# Side-chain swaps in a minibinder against a GNAT family N-acetyltransferase

The target was a GNAT family N-acetyltransferase from Acidimicrobiales, possibly a single domain of it: MNSNFSSLEPLDQNHLVDQFNSGEAEFDDWLRQSAWRNQAAGFSRTYVTTDGSRVVGFHSVSAFALLRADATGRARRQGPGQIPAILLGRLAVDREAQGQGIGAGLLRHAMELAVAASETIGVRMLVVTALRPEAADFYQRFGLTASPTNALDLMITVADIQASM

The starting design was a 77-residue minibinder: MKANLSTKEVIQLALDSLFPKDAKELEKLLSKAKTYKEQVDIADDFLGKQTTFQGFFAYSVFMSGIDEEQVKREDAQ

The target site included a helical stretch bearing Trp30, Arg37 and Asn38, the Phe43 loop, and strands carrying Phe64, Leu87 to Arg90, and Thr129. The binder approached it mainly through helices 1 and 4. All structures and binding effects described here were computed, and however plausible, none was measured.

## 1. p.Phe56Gln

In the starting design, Phe56 of binder helix 4 lay against target Phe64. The predicted effect of p.Phe56Gln on binding was upward, and this variant became the current lead. Glutamine kept the Phe64 contact, which alone did not explain the gain. Later models showed it hydrogen-bonding to target Asp70, so a polar side chain may suit this spot.

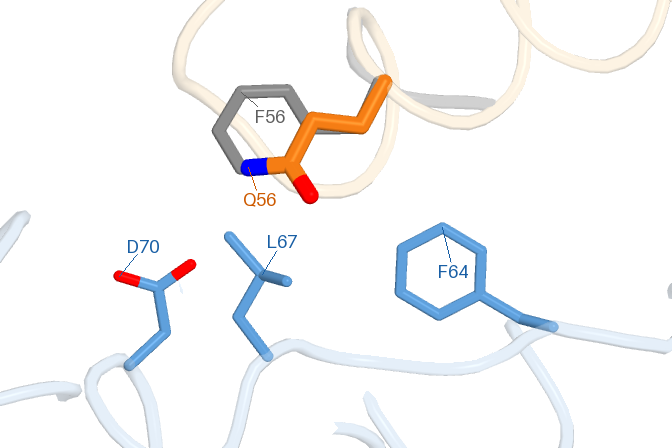
The p.Phe56Gln swap near target Phe64, Leu67 and Asp70, with the old side chain gray, the new one orange and target residues blue. Dashes in these pictures mark polar contacts in a single prediction; the text counts only contacts that most of the models share.

## 2. p.Thr52Ser

Binder Thr52, in the loop before helix 4, rested on target Thr129. The swap left predicted affinity essentially unaltered and was not kept. Serine only grazed target Thr129, Asn150 and Asp153, suggesting that the threonine methyl group contributed little.

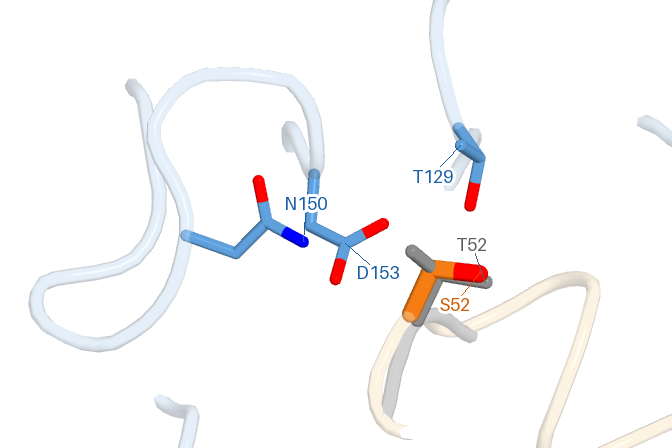
The p.Thr52Ser swap beside target Thr129, Asn150 and Asp153.

## 3. p.Ser17Trp

Ser17, in binder helix 1, made only glancing contact with target Asn38 and Arg90. The p.Ser17Trp variant was predicted to bind more strongly than the current lead and replaced it. Tryptophan packed against target Trp30, Asn38, Ser44 and Gly89 and hydrogen-bonded to Asn38, while binder Gln54 gained a bond to the target Gly89 backbone. The large indole ring probably filled space that serine had left empty.

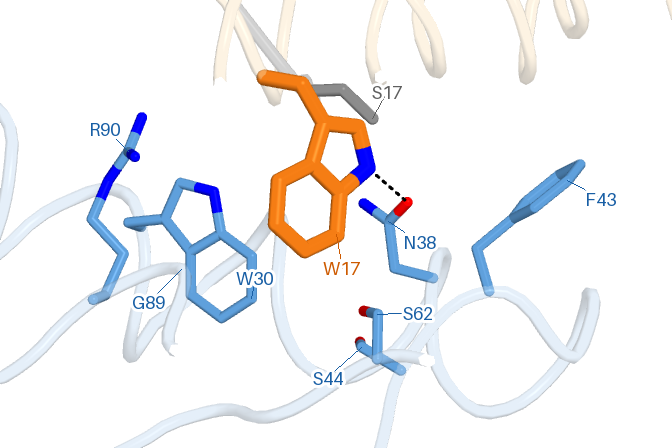
The p.Ser17Trp swap among target Trp30, Asn38, Ser44, Gly89 and Arg90.

## 4. p.Met1Tyr + p.Asp16Ser + p.Gln56Ile

The binder's terminal Met1 touched target Ala41. Its Asp16, in helix 1, formed a salt bridge with target Arg37 and hydrogen bonds with Ser34 and Asn38, while its Gln56 met target Phe64 and Asp70. Together, the swaps moved predicted binding downward, and they were discarded.

Tyr1 found no stable contact, Ser16 lost the salt bridge and the Ser34 bond, and Ile56 kept Phe64 but could not bond to Asp70. The loss of polar pairings was a plausible cause, although no single swap could be blamed.

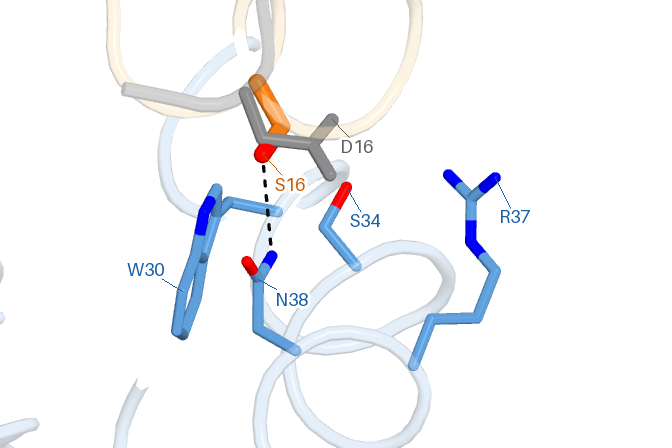
The p.Asp16Ser swap facing target Trp30, Ser34, Arg37 and Asn38.

## 5. p.Val61Glu

Val61, in binder helix 4, leaned on target Phe43. This change decreased the binder's predicted affinity and was dropped. Glutamate still reached Phe43, but binder Gln54 lost its bond to target Gly89 and its packing on Thr129. A carboxylate was probably a poor neighbour for the nonpolar ring.

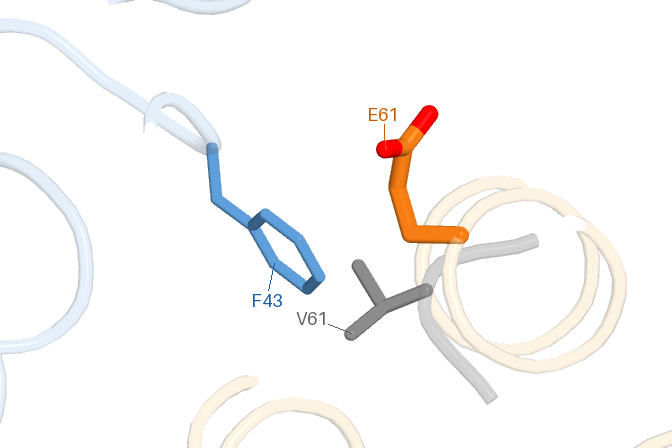
The p.Val61Glu swap next to target Phe43.

## 6. p.Phe57Ile

Phe57, also in binder helix 4, contacted target Phe43, Ser62, Phe64 and Leu87. The p.Phe57Ile variant was a weaker predicted binder than the current lead, which stood. Isoleucine retained Phe64 and Leu87 but lost Phe43 and Ser62. Binder Gln54 gained hydrogen bonds, while contacts at binder positions 16, 17 and 19 thinned. The shorter, branched side chain apparently could not span the pocket.

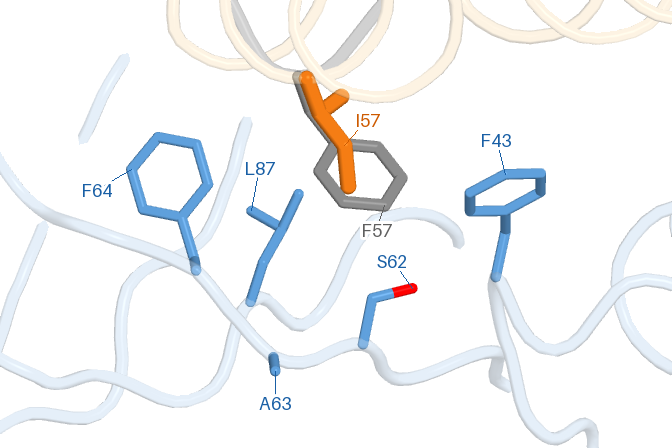
The p.Phe57Ile swap amid target Phe43, Ser62, Phe64 and Leu87.

## 7. p.Phe57Leu

Leucine was next substituted for the same binder ring, which stretched from target Phe43 and Ser62 to Phe64 and Leu87. Predicted binding went downward, and phenylalanine stayed. Leucine also fell short of Phe43 and Ser62, implying that reach or ring shape mattered more than the position of the branch.

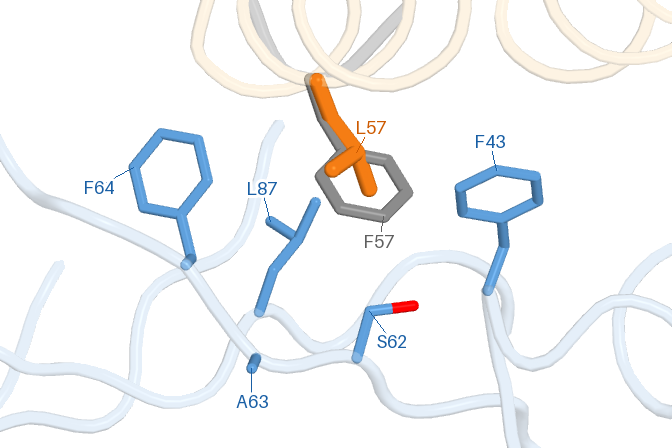
The p.Phe57Leu swap amid target Phe43, Ser62, Phe64 and Leu87.

## 8. p.Phe53Lys

Phe53 of binder helix 4 nestled among target Phe64, Leu66, Asp70, Val127, Asp153 and Met155, with backbone hydrogen bonds to Thr129 and Asp153. The swap sharply decreased predicted affinity and was rejected. Lysine formed a salt bridge with Asp153, but lost Val127, Met155 and the backbone bonds. An ion pair seemingly could not compensate for removing a ring from this largely hydrophobic pocket.

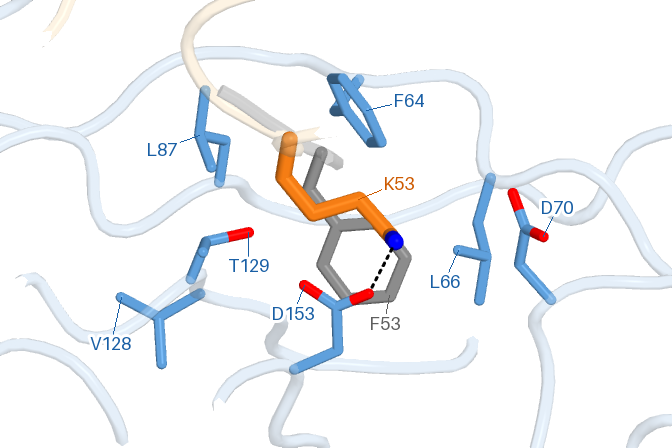
The p.Phe53Lys swap surrounded by target Phe64, Leu66, Asp70, Thr129 and Asp153.

## 9. p.Gly48Ser

Gly48, in binder helix 3, had no persistent contact with the target. The p.Gly48Ser variant was much like the current lead in predicted binding and was set aside. Serine made no lasting contact either, consistent with a position outside the interface.

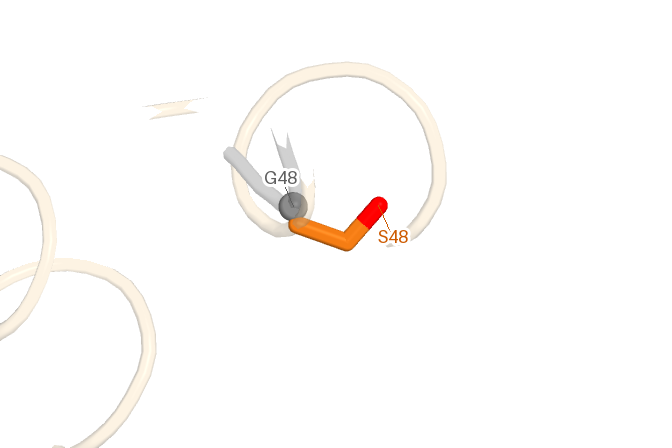
The p.Gly48Ser swap, with no target residue near enough to be drawn.

## 10. p.Gln54Tyr

Gln54, in binder helix 4, hydrogen-bonded to the backbone of target Gly89, and both packed against and bonded to Thr129. The computed direction of binding was upward, making p.Gln54Tyr part of the current lead.

Tyrosine lay along target Leu87 to Arg90, Thr129 and Leu131, and hydrogen-bonded to the backbones of Leu88, Gly89 and Thr129. Binder Trp17 and Phe53 also gained packing, while Phe19 changed partners. A broad ring tipped with a hydroxyl probably suited a surface offering both nonpolar contact and accessible backbone.

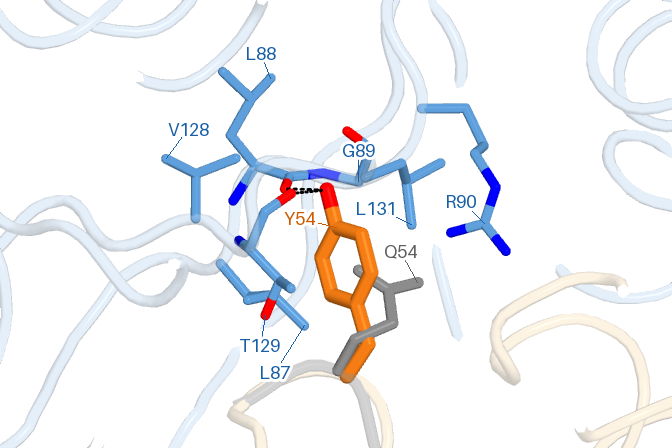
The p.Gln54Tyr swap against target Leu87, Leu88, Gly89, Arg90, Thr129 and Leu131.

## 11. p.Leu13Glu

Leu13, in binder helix 1, sat against target Arg37, Asn38, Ala41 and Phe43. This change greatly decreased expected affinity and was not retained. Glutamate made a salt bridge with Arg37 and a hydrogen bond to Asn38, but of the old packing only Phe43 remained. Binder Gln12, Asp16 and Trp17 also lost contacts. The charge probably disrupted a nonpolar patch and competed with Asp16 for its partners.

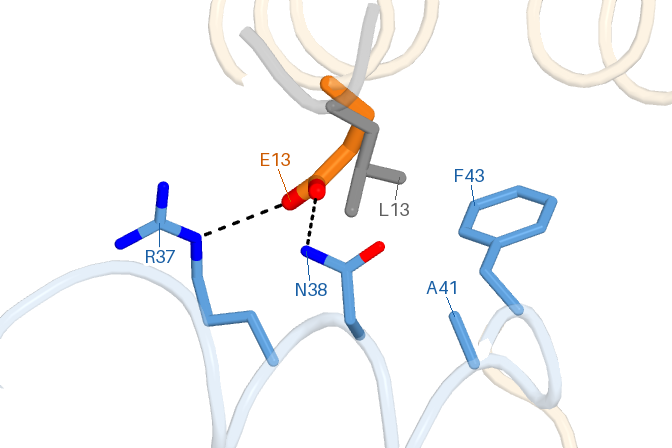
The p.Leu13Glu swap near target Arg37, Asn38, Ala41 and Phe43.

## 12. p.Phe57Leu

This swap was repeated with Tyr54 now in the binder, where Phe57 still touched target Phe43, Ser62, Phe64 and Leu87. The variant was predicted to bind far more weakly than the current lead and was discarded. Leucine again missed Phe43 and Ser62, though the contacts did not explain why the penalty was larger this time.

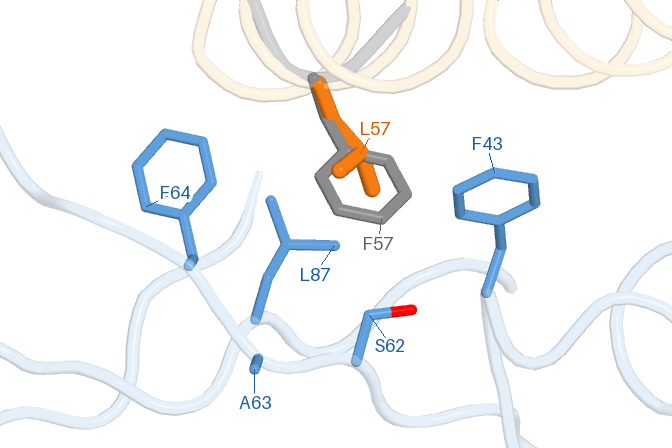
The p.Phe57Leu swap shown with target Phe43, Ser62, Phe64 and Leu87.

## 13. p.Pro20Val

Pro20, in binder helix 2, touched target Glu26. Predicted binding showed no clear movement in either direction, so proline remained. Valine preserved the contact, and nearby gains, such as binder Phe19 meeting target Phe27 and Arg90, may have offset losses at target Leu131 and Leu152.

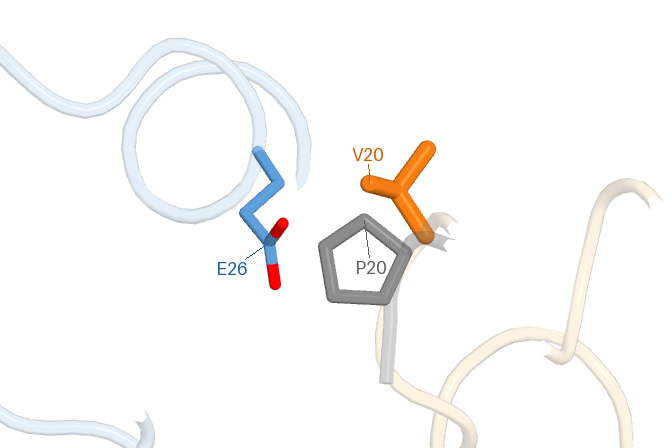
The p.Pro20Val swap beside target Glu26.

## 14. p.Thr7Val + p.Thr52Tyr + p.Phe57Tyr

Thr7 of binder helix 1 had no steady partner on the target. Binder Thr52 rested on target Thr129, and binder Phe57 on target Phe43, Ser62, Phe64 and Leu87. The combined change increased predicted affinity, and the variant became the current lead.

Val7 stayed clear of the target and Tyr52 merely brushed it. Tyr57 kept Ser62, Phe64 and Leu87 and exchanged packing on Phe43 for a hydrogen bond to its backbone. Retaining a ring while adding a hydroxyl offered a plausible explanation, but no variant separated this swap from the others.

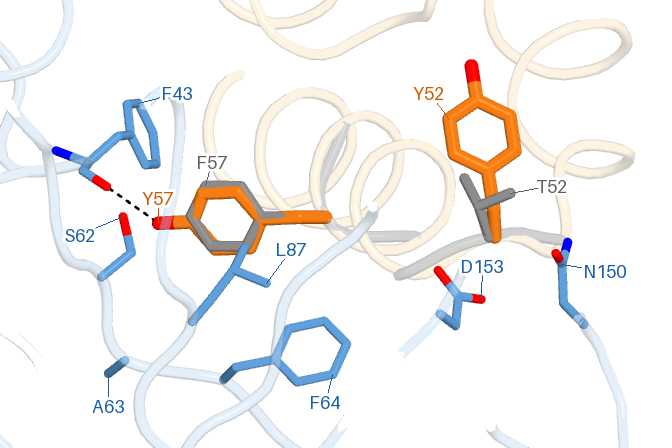
The p.Thr52Tyr + p.Phe57Tyr swaps with target Phe43, Ser62, Phe64, Leu87, Asn150 and Asp153.

## 15. p.Lys2His

Lys2, in the binder's N-terminal loop, shared a backbone-to-backbone hydrogen bond with target Ala40. The p.Lys2His variant was about equal to the current lead in predicted binding and was not adopted. Histidine also bonded to the Ala40 backbone and touched target Ala41, suggesting that side-chain identity mattered little at this edge.

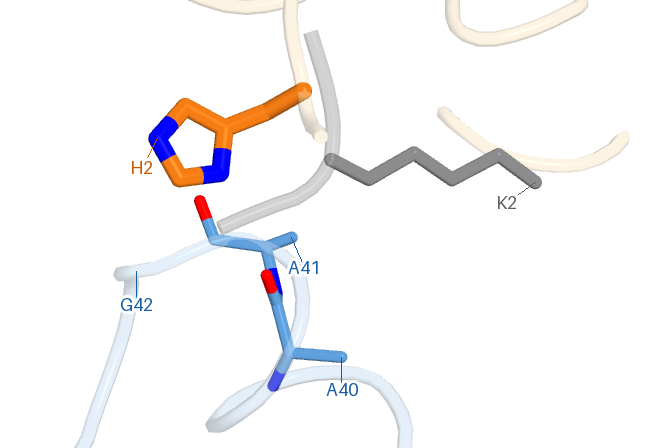
The p.Lys2His swap near target Ala40, Ala41 and Gly42.

## The resulting design

The best design was variant 14, which carried p.Thr7Val + p.Ser17Trp + p.Thr52Tyr + p.Gln54Tyr + p.Phe56Gln + p.Phe57Tyr. It was predicted to bind far better than the start, and its interface was modelled with confidence.

Its sequence was: MKANLSVKEVIQLALDWLFPKDAKELEKLLSKAKTYKEQVDIADDFLGKQTYFYGQYAYSVFMSGIDEEQVKREDAQ

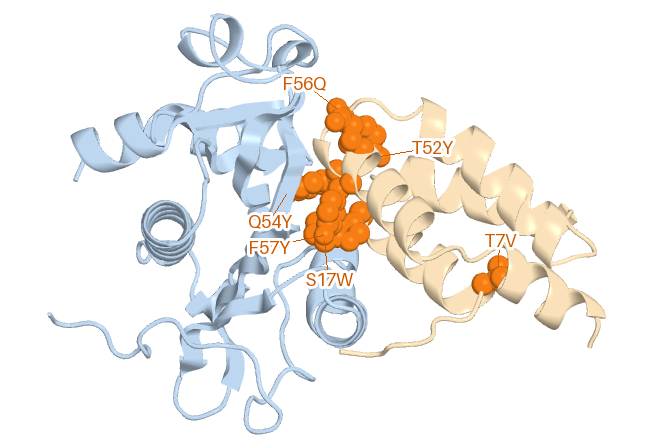
The final complex, with the target pale blue, the binder pale orange and side chains that differ from the start as orange spheres.

## What the predictions favored

The predictions favored aromatic side chains at the core of the interface. On the binder, these were Trp17 against target Trp30 and Asn38, Phe53 in the pocket lined by target Leu66, Val127 and Met155, and Tyr54 along target Leu87 to Arg90. Binder position 57 appeared to need a ring long enough to reach target Phe43 and Ser62, with tyrosine present in the best design.

Around this core, the models preferred nonpolar binder Leu13 and Val61 against target Phe43, and glutamine over phenylalanine at position 56, near target Asp70. Binder Asp16 seemed worth preserving opposite target Arg37, although it was never changed alone. Binder positions 2, 20, 48 and 52 tolerated the swaps tried.

The changes to avoid were shorter aliphatic side chains at binder position 57 and charges at 13, 53 or 61. Even where a charge found a salt-bridge partner, giving up hydrophobic packing for it was predicted to weaken binding greatly.